# Fitting a nanobody to a DNA repair methyltransferase

Let's begin with a glutamate. It projects from a helix of our target, the methylated-DNA--protein-cysteine methyltransferase of Candidatus Dojkabacteria, and the nanobody we start with gathers aromatic and charged side chains around it. Every structure and binding effect you'll meet is a computed best guess, and none has been measured.

Here is the target: MSTASDAVFRSLRLVPKGRVVTYGQLASASGIKSARAVGRILHNNPNIETNPCHRVVFADGSLSESFAFGGFEAQYELLRSEGVFFSKNKVDLKISGYHFREVDGSPLS

And here is the starting nanobody: QVQLVESGGALVQPGGSLRLSCAASGFTVGGNYMRWYRQAPGKEREWVAGMVAGSTRKSYEDSVKGRFTISRDDARNTVYLQMNSLKPEDTAVYYCNVKIGQKYWGQGTQVTVSS

The two are predicted to dock like this:
């Protein structure tokens, strides 16, 4: 069990259906300095039903070819099914992006 | 040898139900992203539903959401599509699909919804 892994999955569970966050946003919300470390943690996700790792995208809205649960197409179809909006095969973060909140309700970034 | 064999297609009345099966060999359905597609006469083949490797999380095309359910039986190495509240627009040949390097398709099973 990893404290970093627990923090990442706890923050990930806040991301609602139909919304996405970036690796950088998830890192920031979880107290992790490295988006790369977040990616490694998500790749070892034991349960996508509990931990919706498909809702994590790159900063430009692009999806992962190495998405652990079926590659790009699986991530794309899951997000489309949840109502996430795409422009040219990238998530439109202005429409479908999610912003974590501070404990006082203010945006994290 | 990757093989997919669909079955269960039939003629049904609007509002009816039907369950399709996709028997797989040469790989495990539980370890792969399994998908259903359909192709209506004169139209392009379209994605219908998918089921994530190693989980029960599922995805659906908007027009079938709430009416169709994809499922998997790992012991029988078979994927199912339960189709409820069928409409004439659901008339198509239904195909099971997997990507293992390349995409593999079955021969399809005909579903006809007609009053």
């Amino acid at each position: 069990m990893s404290t970093a892994s627990d923090a990442v999955f706890r923050s990930l569970r806040l991301v609602p259906k139909g919304r996405v966050v970036t690796y950088g946003q998830l890192a920031s919300a979880s107290g992790i300095k490295s988006a790369r470390a977040v990616g490694r943690i998500l790749h070892n996700n034991p349960n996508i039903e509990t931990n919706p790792c498909h809702r994590v995208v790159f900063a430009d809205g692009s999806l992962s070819e190495s998405f652990a649960f079926g590659g790009f197409e699986a991530q794309y179809e899951l997000l489309r099914s949840e109502g996430v909006f795409f422009s040219k095969n990238k998530v439109d973060l202005k429409i479908s992006g999610y912003h974590f909140r501070e404990v006082d309700g203010s945006p994290l970034s | 040898q990757v093989q997919l064999v669909e079955s269960g297609g039939a003629l049904v009345q609007p509002g009816g139900s039907l369950r399709l099966s996709c028997a797989a060999s040469g790989f495990t359905v539980g370890g792969n992203y399994m998908r259903w597609y359909r192709q209506a006469p004169g139209k392009e083949r379209e994605w219908v539903a998918g089921m994530v490797a190693g989980s029960t999380r599922k995805s659906y095309e908007d027009s079938v959401k709430g009416r169709f359910t994809i499922s998997r039986d790992d012991a029988r190495n078979t994927v199912y599509l339960q189709m409820n509240s069928l409409k004439p627009e659901d008339t198509a040949v239904y195909y099971c699909n997997v990507k293992i390097g390349q995409k593999y398709w079955g021969q399809g099973t005909q579903v006809t919804v007609s009053s």

We number straight along each chain, without an antibody numbering scheme. Our glutamate is the target's E77, on a helical surface with E73, A74, L78 and S81. Nearby target loops supply I48, E49, H54, F69 and G70.

The binder meets the helical glutamates with Y33 and R35 from CDR1, K103 from CDR3 and framework W47. Its CDR2 reaches across to the loops. Each variant is built from the working design, the best one so far.

## 1. Y33M, R57K, S59N

With Y33M, R57K and S59N, the binder should hold the target far less avidly than the starting design. No reliable pose emerges, so we reason from the old contacts. Binder Y33 hydrogen-bonds to target E77, which methionine cannot imitate. In CDR2, lysine offers fewer hydrogen-bond donors than arginine, and asparagine crowds a position resting on target E77 and L78. Any of these could matter.

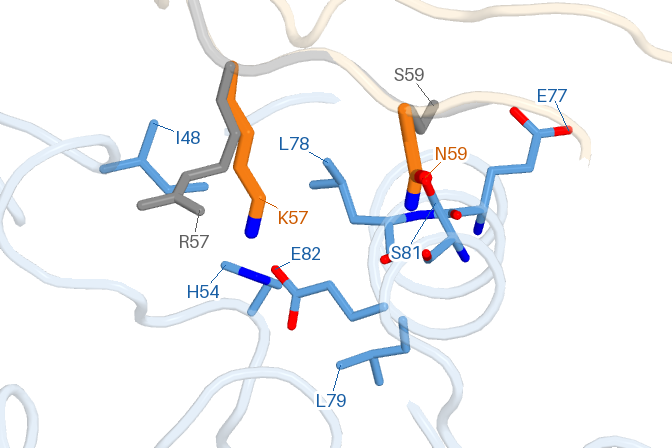
R57K and S59N, overlaid on the earlier pose near target I48, E77 and L78, with old side chains gray, new ones orange and target residues blue. Here and below, any dashes link polar atoms that lie close in one sampled model; the text follows the consensus of the predictions, so the two can differ.

## 2. A53L, T56R, S59H

A53L, T56R and S59H yield a much looser predicted binder. Its placement is uncertain, but notice that all three CDR2 side chains grow. Binder A53 only grazes target F69, T56 hydrogen-bonds to target E49, and S59 lies against the helix. Perhaps there isn't room for all that bulk.

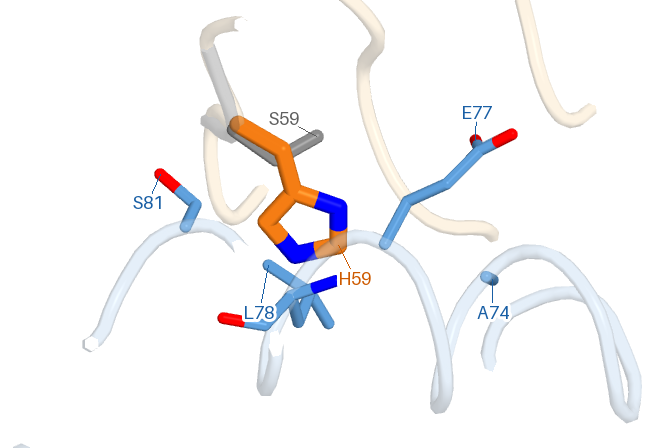
S59H, overlaid on the earlier pose beside target E77 and L78.

## 3. R35H, K103H

Next comes R35H with K103H, predicted to be by far the weaker binder. Binder R35 forms salt bridges with target E73 and E77, and K103 also pairs with E73. Histidine is shorter and mostly neutral, so these acids probably lose their partners. The variant has no dependable pose.

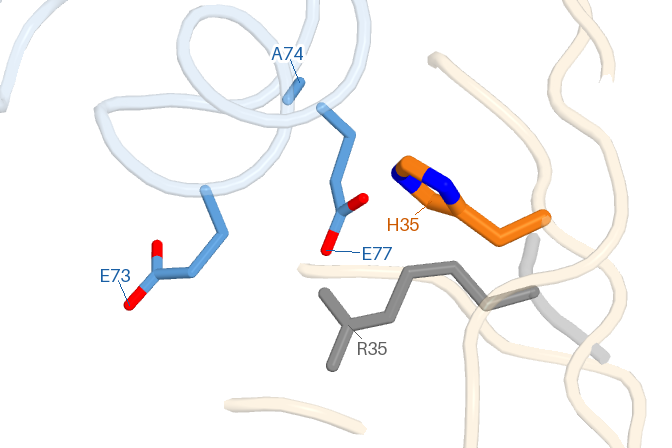
R35H beside target E73, A74 and E77.

## 4. Y33F, R35G, T56V

The Y33F, R35G, T56V variant shows far poorer predicted binding. We can't trust its geometry, but each swap removes a polar group: the hydroxyl bonded to target E77, the charge facing E73 and E77, and the hydroxyl beside E49. Carboxylates left without partners are costly to bury, a plausible explanation here.

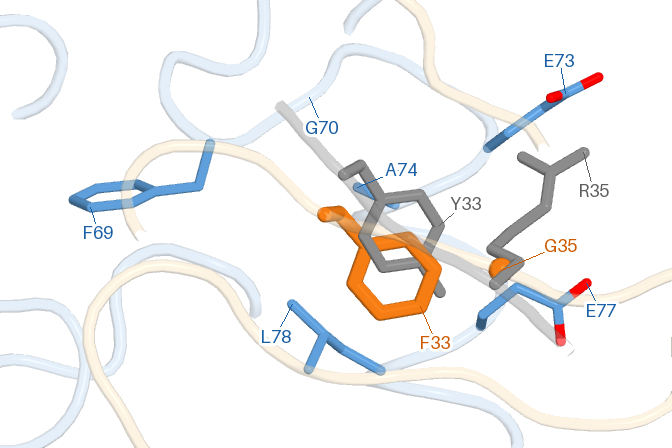
Y33F and R35G near target E73, A74 and E77.

## 5. Y33M, R35Y, V52L

With Y33M, R35Y and V52L, predicted binding drops steeply, and no clear docking appears. Again the binder gives up a hydroxyl and a positive charge facing target E77. Leucine also enlarges binder V52, in CDR2, which nestles against target I48, F69 and L78. We can't separate these effects.

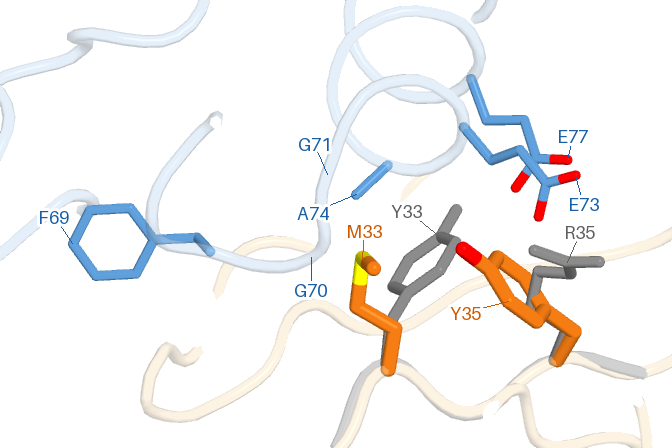
Y33M and R35Y, overlaid on the earlier pose near target E73 and E77.

## 6. Y33W, A53V, S59K

Carrying Y33W, A53V and S59K, the binder is expected to interact much more weakly. You might think lysine would suit nearby target E77, but it needs far more space than serine. Tryptophan, too, is larger than tyrosine and holds its donor elsewhere. Without a settled pose, crowding remains a guess.

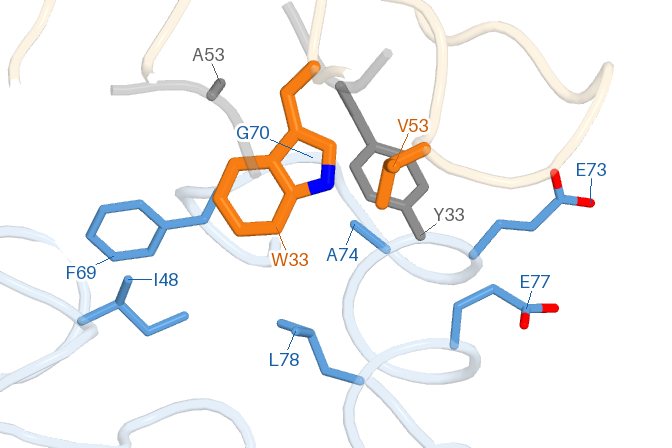
Y33W and A53V near target F69, A74 and E77.

## 7. Y33G, S59L, K103T

With Y33G, S59L and K103T, the binder should grip far less avidly. Glycine removes the ring covering target A74 and E77, and threonine cannot form a salt bridge with target E73. If leucine gains anything beside target L78, we can't see it, since the complex is unresolved.

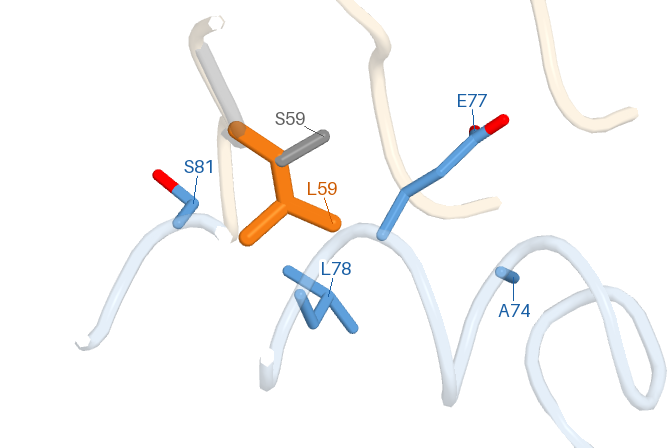
S59L, overlaid on the earlier pose beside target E77 and L78.

## 8. N32Y, T56S, R57L

N32Y, T56S and R57L yield a tighter predicted binder, our new working design. Binder R57 had hydrogen bonds to the target backbone at I48 and E49 and a salt bridge with target E82, but it also sat near the target's positive R55. Leucine gives up those side-chain bonds and still packs against target I48 and L78. Relieving repulsion while keeping hydrophobic contact may explain the gain.

Binder S56 keeps only its backbone hydrogen bond to target E49, and Y32 in CDR1 makes no lasting contact. No swap earns the credit alone.

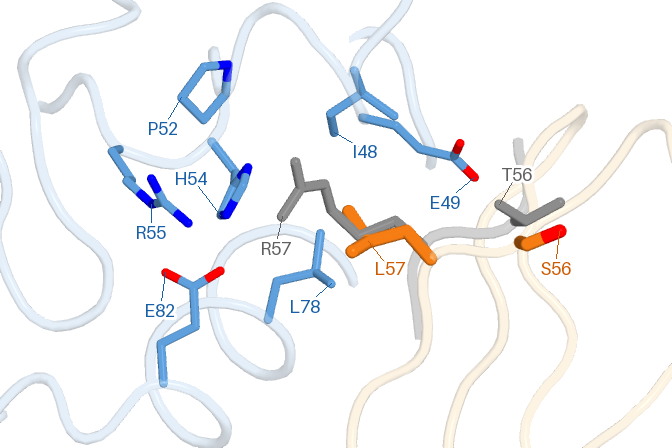
R57L and T56S among target I48, E49, R55, L78 and E82.

## 9. Y33F, S56T, L57F

Now take Y33F, S56T and L57F, predicted to give a much weaker binder, with no convincing pose. Threonine was present at the start, so suspicion falls more on the others. Position 33 loses its hydroxyl for target E77, and a rigid ring at 57 may fit poorly between target I48 and L78.

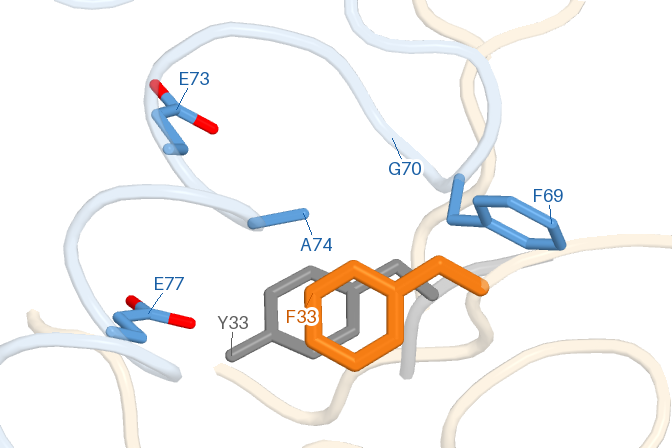
Y33F near target E73, A74 and E77.

## 10. Y32N, A53P

The Y32N, A53P variant shows better predicted binding, and we carry both swaps forward. Where alanine skimmed target F69, binder P53 packs against it. Proline sits well on aromatic rings and may also stiffen CDR2. Position 32 touches nothing steadily either way, making proline the likelier contributor.

The gain comes even though binder L57 loses its backbone bond to target E49, and binder S59 slips off target E77.

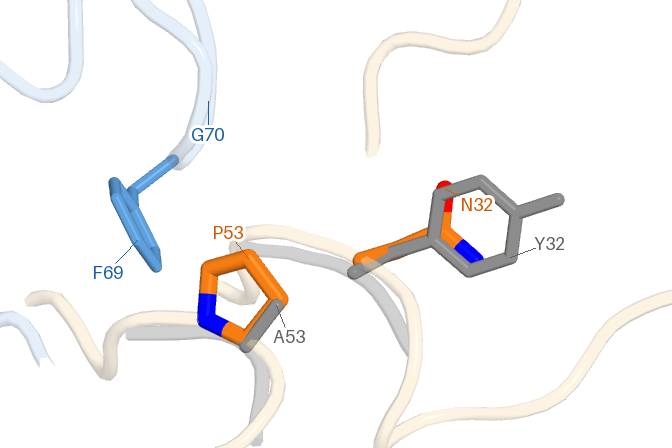
A53P and Y32N, with target F69 and G70.

## 11. Y33L, R35M

With Y33L and R35M, predicted binding falls sharply, and the binder finds no definite seat. Both replacements are hydrophobic. They can offer target E77 neither tyrosine's hydrogen bond nor arginine's salt bridge, which suggests that packing alone won't satisfy this patch.

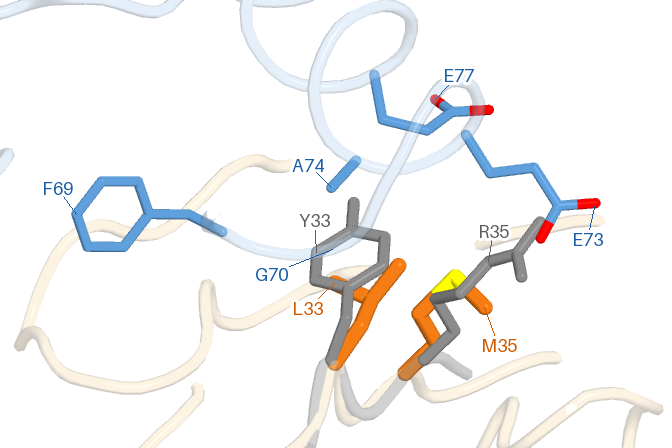
Y33L and R35M near target E73 and E77.

## 12. S55R, S56R, S59L

Carrying S55R, S56R and S59L, the binder forms a far weaker modelled interaction. Binder S55 and S56 both touch target E49, so arginines look reasonable on charge. They may be too large for this CDR2 turn, or leucine may crowd target L78. The pose is too uncertain to decide.

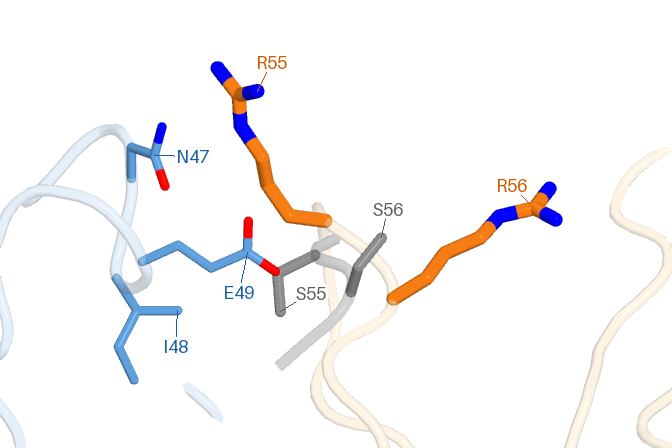
S55R and S56R beside target N47, I48 and E49.

## 13. R35K, G54F, Q102K

With R35K, G54F and Q102K, the binder should hold the target more avidly, and this becomes the working design. By now binder R35 packs against target E73 but forms a salt bridge only with E77. Lysine pairs with both, perhaps because its compact charged tip fits between them.

Binder F54, in CDR2, just brushes target F69, and K102, in CDR3, has no steady partner. Elsewhere, binder Y33 gains contact with target E73 and S59 regains E77, while V52 leaves F69. The gain belongs to the set.

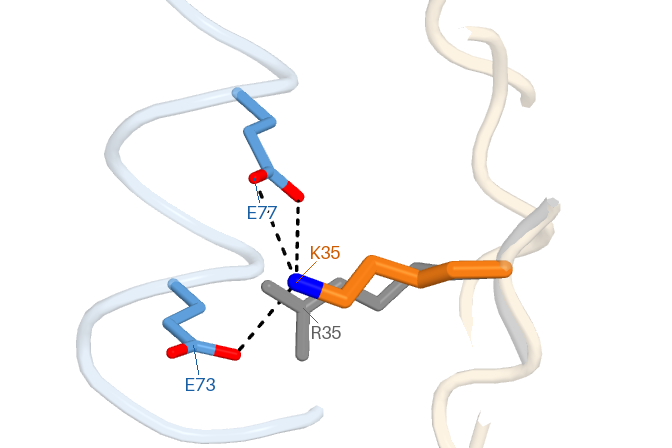
R35K beside target E73 and E77.

## 14. Y33M, P53K, S56R

Y33M, P53K and S56R yield a much looser predicted binder, and here we can inspect the contacts. Binder M33 keeps target A74 but loses E73 and E77, hydrogen bond included. K53 keeps target F69 but loses G70. R56 makes only serine's backbone bond to target E49, adding no salt bridge.

Binder K35 gains packing on target E77 and V52 on F69, while S59 loses E77. The rearrangement apparently can't make up for the losses.

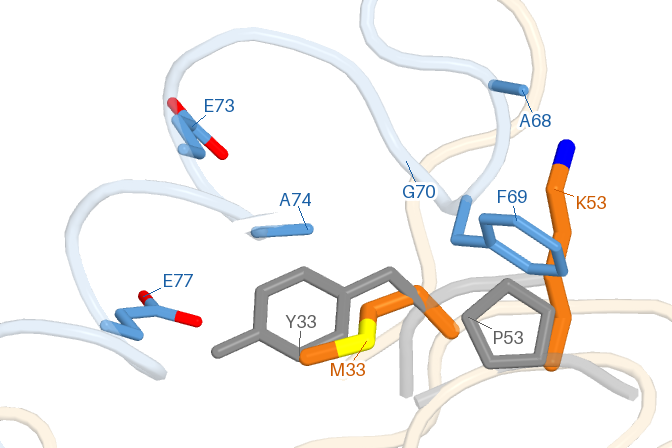
Y33M and P53K near target F69, G70, A74 and E77.

## 15. S55D, S56R, K103R

The S55D, S56R, K103R variant is predicted to be much the weaker binder. Aspartate brings a negative charge beside target E49, and bulky arginine again replaces the neighboring serine. K103R preserves the charge facing target E73 but changes its shape. Lacking a credible pose, we can only suspect repulsion or crowding.

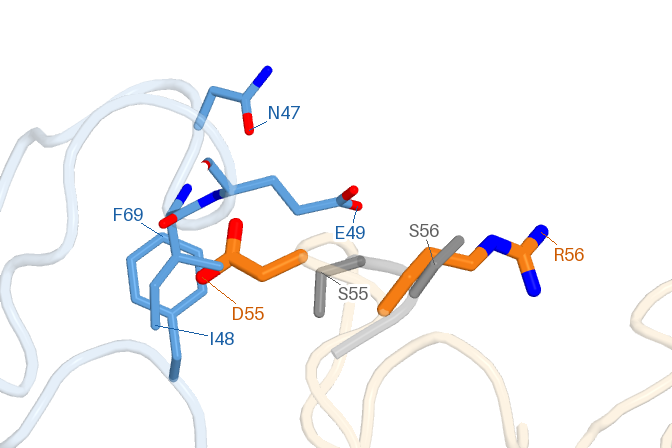
S56R and S55D, overlaid on the earlier pose near target I48 and E49.

## 16. Y33H, P53S, L57N

The Y33H, P53S, L57N variant shows far poorer predicted binding and no well-defined complex. Histidine may not reach target E77 as tyrosine does. Serine and asparagine put polar groups where the binder covers target F69 and I48, probably an unhelpful match.

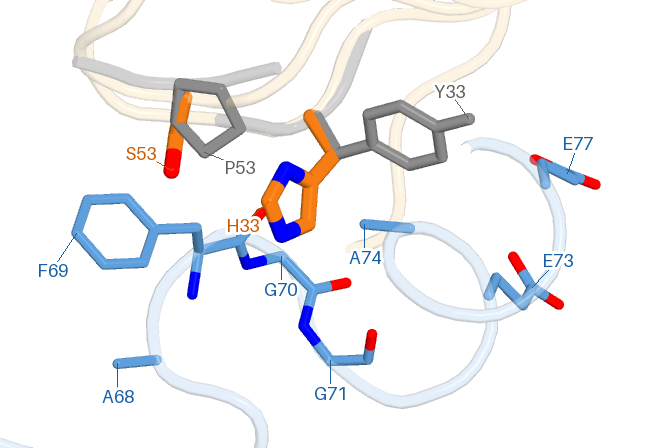
Y33H and P53S near target F69, G70 and E77.

## 17. Y33G, S56D, S59V

With Y33G, S56D and S59V, expected binding goes down a long way. The binder loses its tyrosine, places an acid beside target E49 and pushes a branched side chain toward target E77 and L78. Each could hurt, and the docking is too doubtful to rank them.

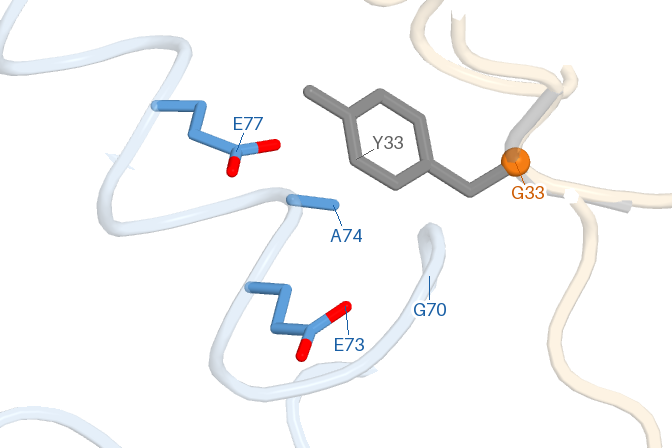
Y33G near target E73, A74 and E77.

## 18. G31K, G101K

Carrying G31K and G101K, the binder forms a predicted interaction that roughly matches the working design's, so we leave these swaps behind. Neither position, in CDR1 or CDR3, contacts the target steadily before or after. Extra positive charge seems to do little without a partner in reach.

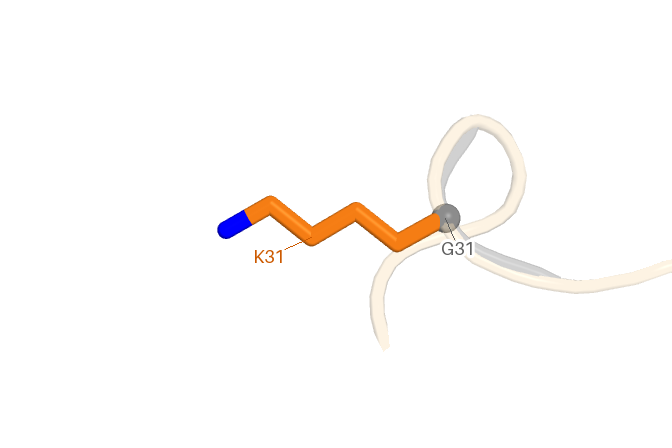
G31K, with no target residue near enough to draw.

## 19. K35I, P53N, S55Q

With K35I, P53N and S55Q, the binder should attach far less avidly. Isoleucine cannot pair with target E73 or E77, asparagine replaces the ring resting on target F69, and glutamine adds bulk beside target E49. The lost charge is a natural suspect, though no trustworthy pose confirms it.

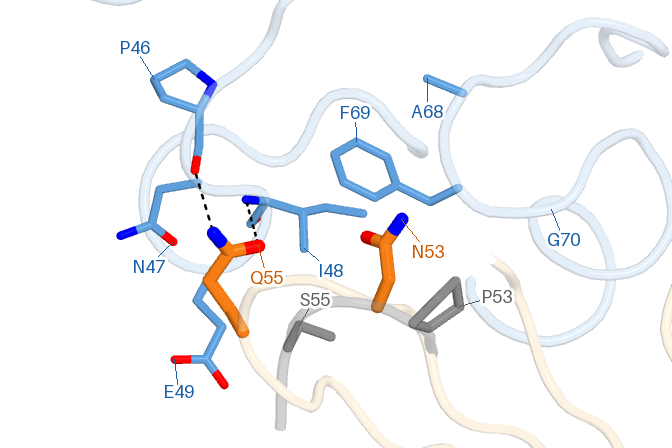
S55Q and P53N near target E49, F69 and G70.

## What this target wants

The best design is variant 13, which carries R35K, A53P, G54F, T56S, R57L and Q102K. It has a confidently modelled interface and far better predicted binding than the start.

Here is its sequence: QVQLVESGGALVQPGGSLRLSCAASGFTVGGNYMKWYRQAPGKEREWVAGMVPFSSLKSYEDSVKGRFTISRDDARNTVYLQMNSLKPEDTAVYYCNVKIGKKYWGQGTQVTVSS

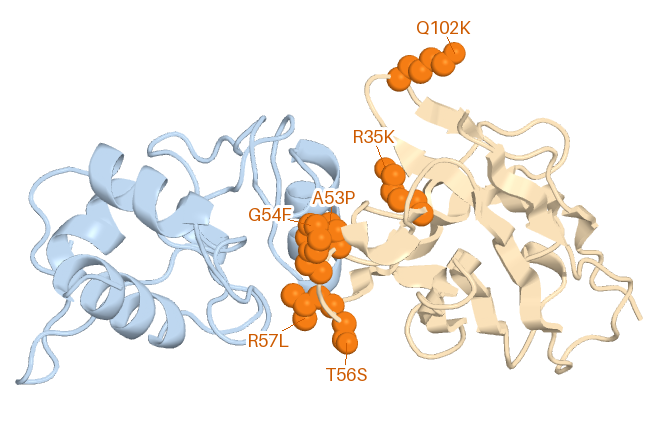
The whole final complex, target pale blue and binder pale orange, with side chains that differ from the start as orange spheres.

So what do the predictions favor? First, partners for the target's E73 and E77: binder Y33 with its ring and hydroxyl, a positive charge at 35, lysine in the best design, and K103 facing E73. Framework W47 also bonds to target E77, and Y60 and K65 hold target S81, though these were never varied.

Second, they favor modest hydrophobic side chains in CDR2: binder V52 against target L78, P53 on F69 and G70, and L57 against I48. Small serines suit binder positions 55 and 56, beside target E49, and 59, against the helix.

Because swaps always come in groups, these lessons are inferences. Still, the predictions advise against replacing binder Y33, neutralizing positions 35 and 103, putting acids beside target E49, or enlarging those serines. They reward positive charge only where it appears to have an acid to meet and room to fit.